# A minibinder against a YpoC-like domain-containing protein

Target sequence: MKEELIVLEASIDEAIKNRKMKQKENQQKIDRYYQLLIDILNEINEIDSTDRQLDYDKKPLNFNDRIEYFESHKYQYMGYEQIKTMMKEVLKLKAVHDLKKKK

Starting binder, 83 residues: DKKKKKKKILKKLIKKLEKLQKITAKIDMIFLQIIKKIDDDDDPDSPFMKFPKKGWKESMKEIDKKFDKVFKKAVKLLLKDDD

Predicted structure:
């Protein structure tokens, strides 16, 4: 998971820099990045699902507004920046969750 | 008595990690509020995007460094507490 995130971020960064975000292949990378975020959110909230929930106990600040912004700017630099910042917050929430869960 | 002291230290380390996570969120919101006001909004090479992004990156690098240091300390404490 962490290695996949590093590879995805590097690939998406390159696609945005080279203005290649209209290509389906690169859009699919954003879709995968979003799914990884949701998978982690479900994990730290102990929800056995692949679907985004309407509410989470443990979540990024202003999560619903930020997801709405992402969806309206989905394959653009600004949409990617939004979800990338959420990923930073979620990874820290996961680290804390894992410490608490592991005794 | 030894267990109690280690549990107290671990609790303090977890609190610090939670604090750093909250600071991360605040820095994200500052960055996002700045770039949302920029009319030349979707160009990663724009100086109006590059400067706030650089500031966010530098702040996040320092926070991630502190977070990782505290996290490693918490993991070491858990591994030492074998058992």
């Amino acid at each position: 998971m962490k290695e996949e995130l590093i590879v995805l971020e590097a690939s998406i960064d390159e696609a945005i820099k080279n203005r290649k975000m209209k290509q389906k292949e690169n859009q699919q990378k954003i879709d995968r990045y979003y799914q990884l975020l949701i998978d982690i959110l479900n994990e730290i909230n102990e929800i056995d699902s692949t679907d985004r929930q309407l509410d989470y106990d443990k979540k990024p600040l202003n999560f619903n507004d930020r997801i709405e912004y992402f969806e309206s700017h989905k394959y653009q630099y600004m949409g990617y920046e939004q979800i990338k910042t959420m990923m930073k917050e979620v990874l820290k929430l996961k680290a804390v969750h894992d410490l608490k869960k592991k005794k | 008595d030894k267990k109690k002291k280690k549990k107290k230290i671990l609790k303090k380390l977890i609190k610090k990690l939670e604090k750093l996570q909250k600071i991360t969120a605040k820095i994200d919101m500052i960055f996002l509020q700045i770039i949302k006001k920029i009319d030349d909004d979707d160009d990663p090479d724009s100086p109006f995007m590059k400067f706030p992004k650089k500031g966010w990156k530098e702040s996040m690098k320092e926070i991630d460094k502190k977070f990782d240091k505290v996290f490693k300390k918490a993991v070491k404490l858990l591994l030492k507490d074998d058992d």

The site on this YpoC-like domain-containing protein is largely helical. Its long axis runs through target M78, E81, T85, K88, E89, K92, V96 and L99, with L61, R66 and Y69 alongside and R19, Q76 and Y77 at one end. The binder lays two helices along this surface, and the loop joining them reaches toward target R19.

All structures and effects described here are predicted by models, and none has been checked by experiment. A script chooses the changes, and each variant is built on and compared with the best design so far.

## The two helical faces

The first change is V75→I, in the binder's second helix, where valine only grazes target L99. The calculation shows no real preference, and V75 stays. Isoleucine does rest against L99, but the added contact at this edge seems to be worth little.

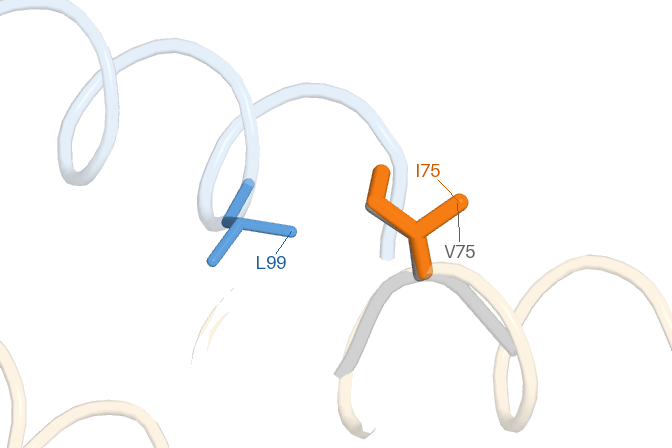
V75→I beside target L99, with the old side chain in gray, the new one in orange and target residues in blue. Dashes in these pictures mark polar contacts in a single prediction; the description keeps to bonds found in a majority of the models.

In the first helix, L32→I alters a binder residue lying against target Q82 and T85. The change is predicted to stabilize the complex and is carried forward. Isoleucine keeps both partners, while in the binder's loop P44 gains contact with target R19 and D42 loses a hydrogen bond to the backbone of target M78. A side chain branched nearer the backbone may fit the spot better, though the contacts do not settle the reason.

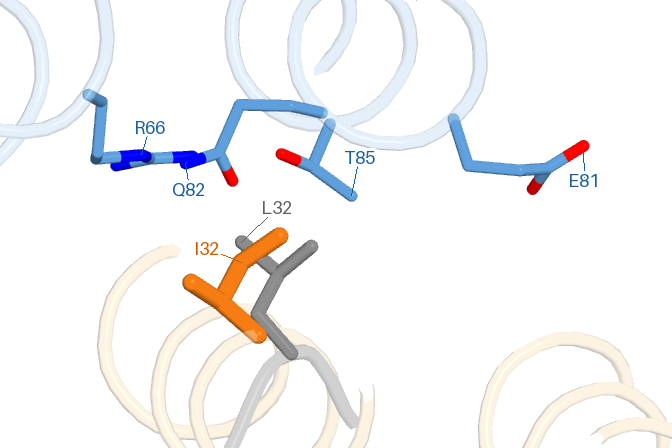
L32→I among target R66, E81, Q82 and T85.

D28→S and F31→L come together in the first helix. Binder D28 forms a salt bridge with target R66 and touches T85 and the like-charged E89, while binder F31 leans on T85. The pair is disfavored by the calculation. Serine hydrogen-bonds to E89 but gives up the bridge, leucine makes no steady contact, and several loop contacts disappear. Relief from charge repulsion apparently does not cover these losses.

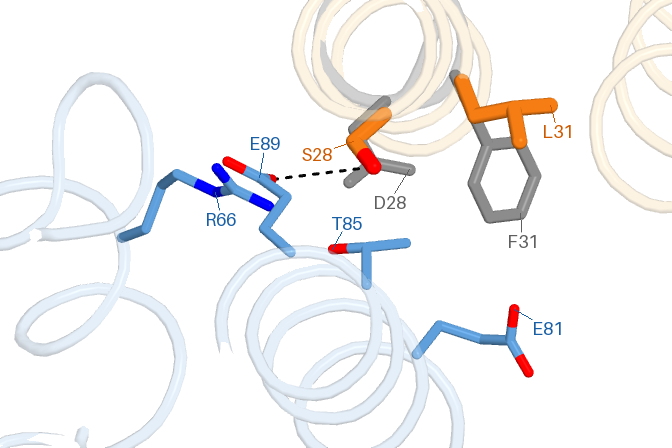
D28→S and F31→L with target R66, E81, T85 and E89.

The next variant combines A25→G and M60→Q. Binder A25, in the first helix, sits against target L61 and E89, and M60, in the second, lies along target K88. It comes out behind in the prediction. Glycine hardly reaches either partner, and glutamine has no lasting contact. Both changes remove nonpolar surface, and glycine also tends to weaken helices, so either could be responsible.

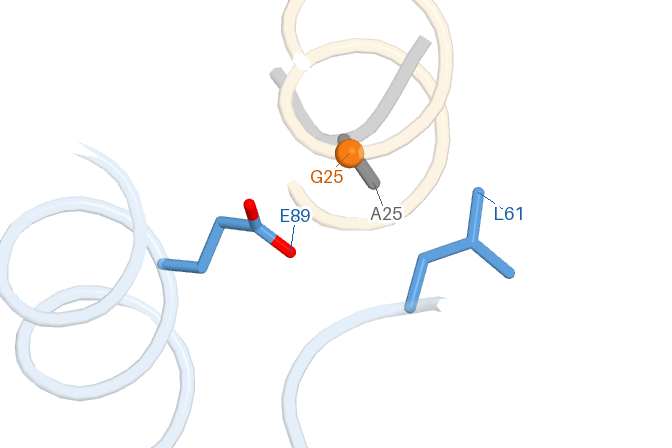
A25→G next to target L61 and E89.

I32→R is paired with D41→N. Binder I32 contacts target Q82 and T85, whereas D41, in the loop, only brushes target Y77 and M78. The calculation strongly disfavors the variant. Arginine keeps Q82 but loses T85, asparagine finds no steady partner, and neighboring binder F31 also leaves T85. A long cation near target R66 is a plausible misfit, although the loop change may contribute.

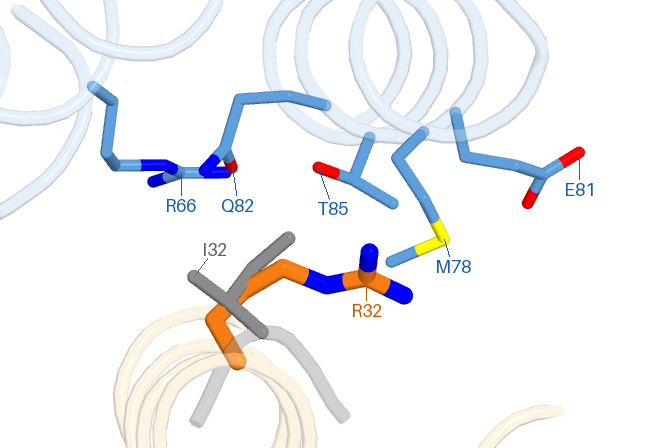
I32→R amid target R66, M78, E81, Q82 and T85.

F67→E replaces a ring in the binder's second helix that covers target K92 and A95. This single change is predicted to destabilize the complex greatly. Glutamate forms a salt bridge with K92 but loses A95, and the first helix's contacts shift around target L93, V96 and L99. Covering the lysine's hydrocarbon stem and the adjacent alanine seems to matter more here than pairing with the charge.

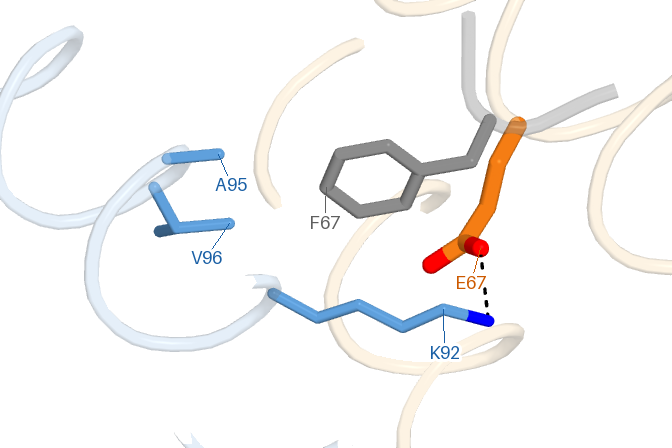
F67→E with target K92, A95 and V96.

## The connecting loop

Binder D42 rests against target Q76, and D42→Q lengthens it and removes its charge. The variant falls far behind in the prediction. Glutamine holds no steady contact, and binder A25, M29 and K36 lose their contacts with target E89, R66 and Y69, respectively. Such distant losses suggest that the aspartate helps set how the whole binder sits.

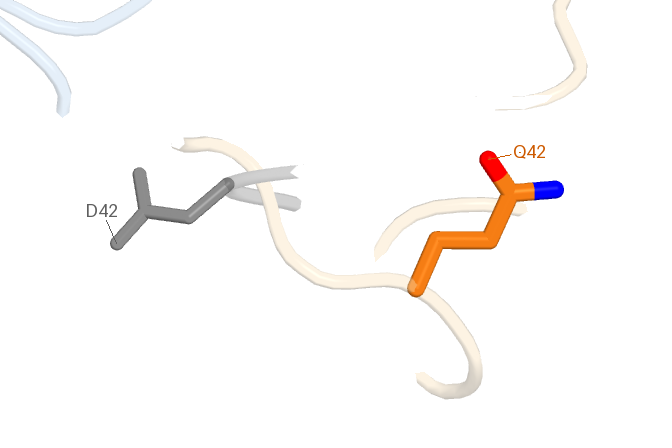
D42→Q, with the old binder laid onto the new pose and no target residue near enough to draw.

D42→N, accompanied by P44→D, revisits the residue beside target Q76 and replaces a binder proline nestled against target I16, R19 and Y77. Together they are heavily disfavored by the calculation. Neither new residue keeps a steady contact, and binder D43 loses its salt bridge to R19. Both amides tried at position 42 are consistent with a need for aspartate, but losing proline's rigidity and nonpolar ring could also explain this result.

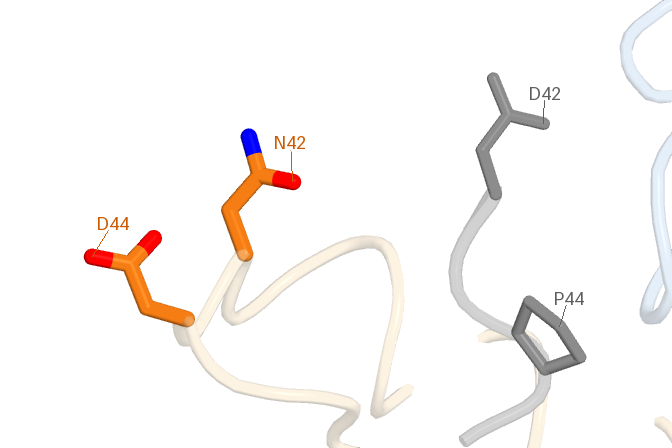
P44→D and D42→N, with the old binder laid onto the new pose and no target residue within drawing range.

## The ends and middles of the helices

Toward the end of the binder's second helix, F71→V and L78→Q alter a ring lying on target A95 and L99 and a leucine touching target K102. The prediction is essentially level, and neither is kept. Valine only skims A95, while glutamine retains K102 and adds a hydrogen bond to the backbone of L99. This end may be tolerant, or a gain may be offsetting a loss.

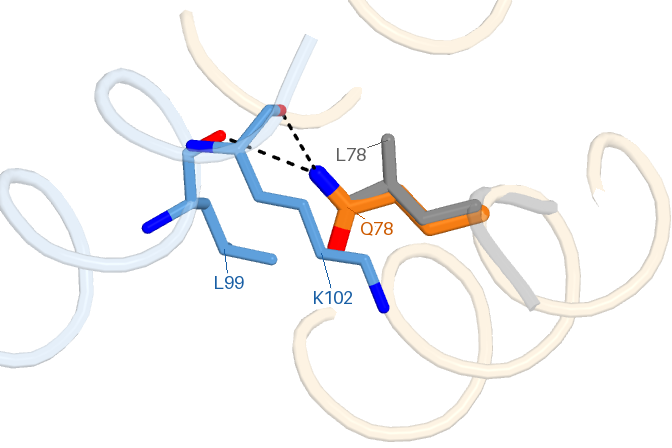
L78→Q near target L99 and K102.

L17→F and M29→E both fall in the first helix, where binder L17 lightly touches target V96 and L99, and M29 lies against target L61 and R66. The variant comes out far behind, and the model cannot place it reliably on the target. There are thus no trustworthy new contacts to read. Crowding by the ring or a charge pressed against L61 are possible causes.

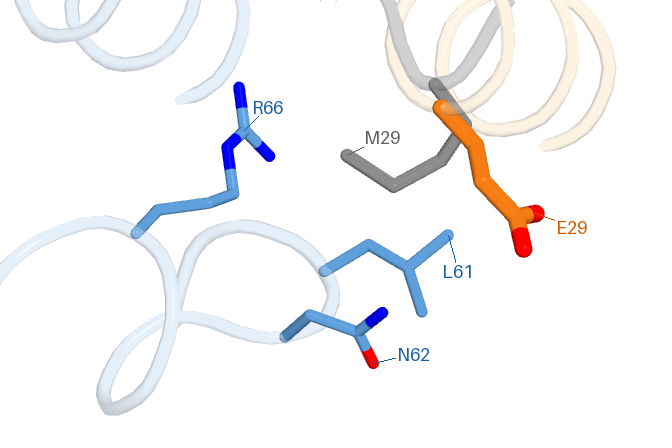
M29→E by target L61, N62 and R66, with the variant laid onto the earlier design's pose.

E18→Q and D64→F each remove an acid from a binder helix. E18 touches target V96 and pairs with K100, while D64 bridges target K88 and K92. The calculation disfavors this by a wide margin, again without a dependable binding pose. Removing charge partners from such a lysine-rich surface is a likely cause, though the two effects cannot be separated.

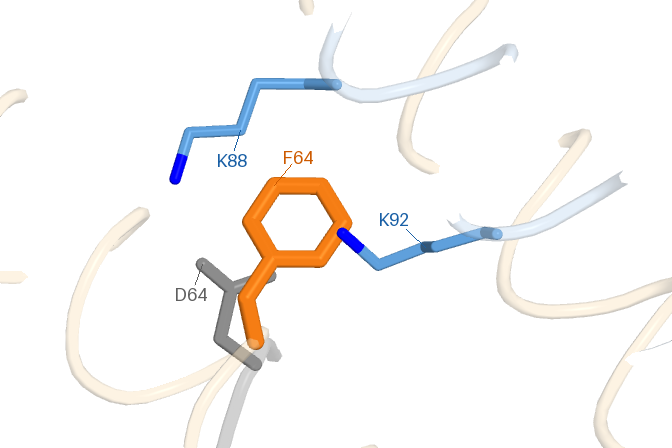
D64→F by target K88 and K92, with the variant laid onto the earlier design's pose.

T24→S and I35→G shrink two residues of the binder's first helix. T24 contacts target K88, E89 and K92, and I35 sits among target Y69, M78 and E81. The pair is predicted to destabilize the complex severely. Serine retains only K92, glycine scarcely meets M78, and binder D28 loses its bridge to target R66. The smaller residues probably leave the interface underfilled, and glycine may loosen the helix end.

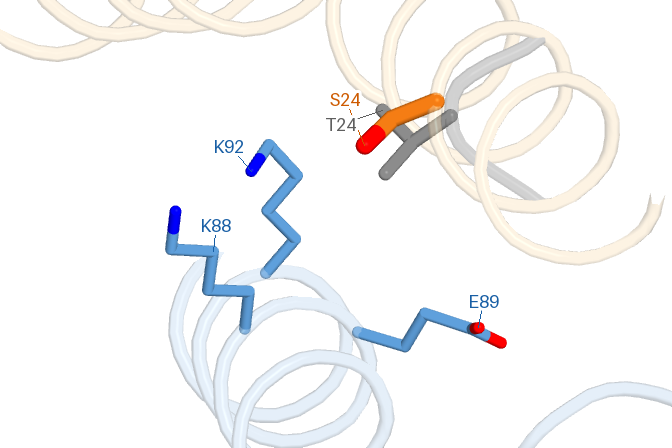
T24→S with target K88, E89 and K92.

K36→L alters the first-helix residue that lies on target Y69, and L78→W enlarges the second-helix residue touching target K102. This variant trails far behind in the prediction. Both new side chains keep those partners, yet binder A25, M29 and F31 lose contacts in the middle of the site. The local contacts do not explain the drop, and extra hydrophobicity brings no evident benefit.

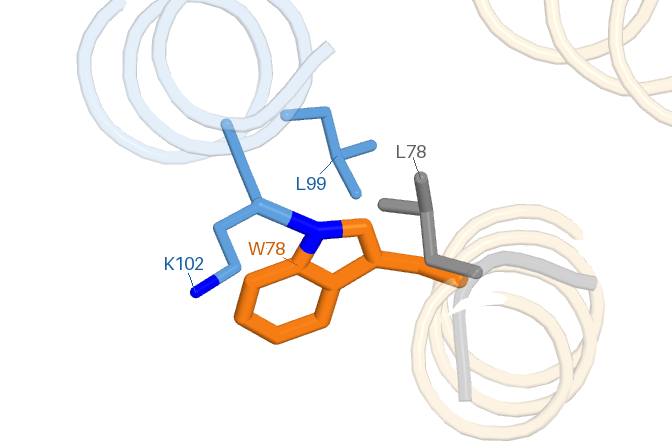
L78→W beside target L99 and K102.

## The loop and the helices it joins

D39→E and P47→K change two binder loop residues, neither of which has a steady target contact. The variant is favored by the calculation, and both changes join L32→I in the best design so far. The new residues also stay clear of the target, but binder D41 now touches target H73 and Q76 and makes a backbone-to-backbone hydrogen bond with Y77. The benefit may come from a reshaped loop, and it cannot be assigned to either change alone.

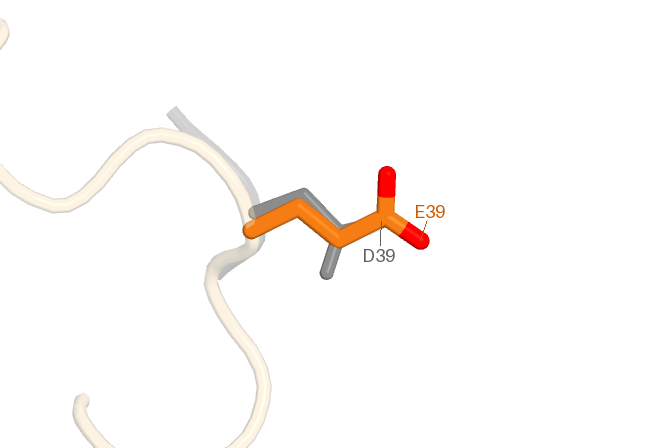
D39→E, with no target residue close enough to be shown.

D28→S returns, this time with D64→N. Binder D28 pairs with target R66 from the first helix, and D64 with target K88 and K92 from the second. A large destabilization of the complex is predicted. Serine has only glancing contact with R66, T85 and E89, and asparagine keeps just a hydrogen bond to K92. Every variant lacking either aspartate fares worse, which suggests that the charges matter, though neither is ever changed alone.

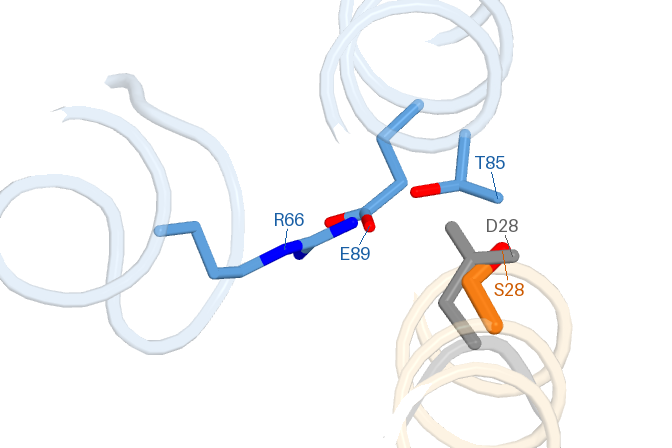
D28→S with target R66, T85 and E89.

V70→A trims a residue in the binder's second helix that has no steady contact with the target. It is strongly disfavored by the calculation. Alanine makes no lasting contact either, but binder D41 loses its hold on target H73, Q76 and Y77, despite a new hydrogen bond from binder E39 to H73. Valine may support the binder's own fold, although the contacts give no direct explanation.

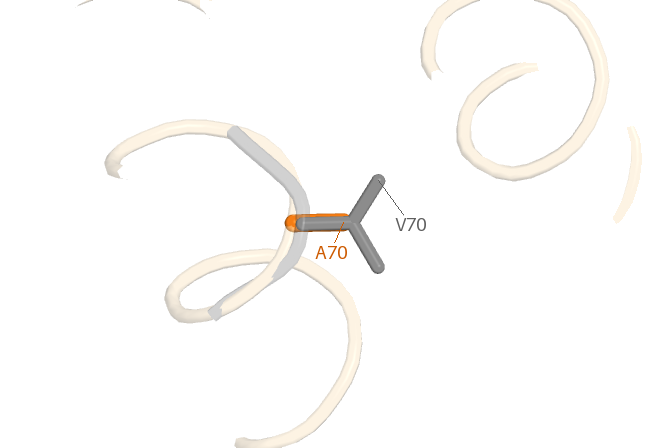
V70→A, with no target residue near enough to appear.

D43→E lengthens a binder loop acid that pairs with target R19, and F71→N replaces the second-helix ring on target A95 and L99. The combination ends up far behind in the prediction. Glutamate loses the bridge, and asparagine makes only faint contact with the ring's partners. Since the earlier variant with valine at 71 holds level, losing the ring is unlikely to be the whole reason. The longer acid or asparagine's polarity may be the trouble.

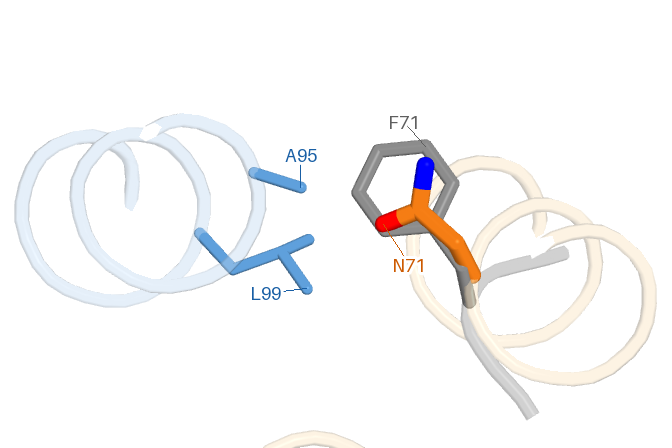
F71→N near target A95 and L99.

I35→M and I38→R lie where the binder's first helix meets the loop. I35 touches target Y69, M78 and E81, with a backbone hydrogen bond to Y69, and I38 rests on M78. The changes are predicted to destabilize the complex sharply. Methionine keeps M78 and E81 but loses Y69, arginine only grazes M78, and binder D41 loses its contacts with target H73, Q76 and Y77. Compact nonpolar side chains around M78 may help hold the loop in place.

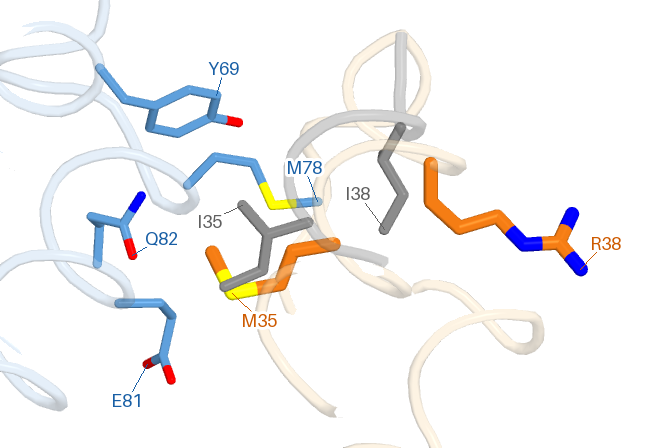
I35→M and I38→R with target Y69, M78, E81 and Q82.

## The interface as a whole

The best design overall carries L32→I, D39→E and P47→K. It comes out ahead of the start in the prediction, and its interface is modelled with confidence.

Final sequence: DKKKKKKKILKKLIKKLEKLQKITAKIDMIFIQIIKKIEDDDDPDSKFMKFPKKGWKESMKEIDKKFDKVFKKAVKLLLKDDD

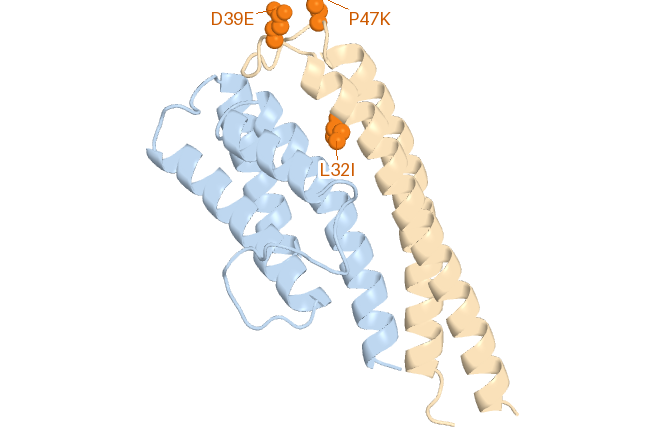
The final complex, with the target in pale blue, the binder in pale orange and the side chains that differ from the start as orange spheres.

The predictions favor nonpolar cover along this target's helical face. The clearest evidence, from single changes, supports binder I32 against target Q82 and T85, and binder F67 over target K92 and A95. Paired changes point less firmly to binder A25 and M29 by target L61, F31 on target T85, M60 on target K88, and I35 and I38 around target M78.

Around these contacts, the calculations favor acids facing the target's basic residues: binder E18 with K100, D28 with R66, D43 with R19, and D64 with K88 and K92. This support also comes from paired changes. In the loop, they favor keeping binder D42, probably P44, and a shape that brings D41 to target H73, Q76 and Y77. Residues without steady target contact count too, as binder V70 and the E39/K47 pair show.

The changes to avoid, on these predictions, are charges in place of nonpolar contacts, glycine in the contacting helix, neutralized salt bridges and a trimmed V70. Added bulk near the end of the second helix shows no predicted gain.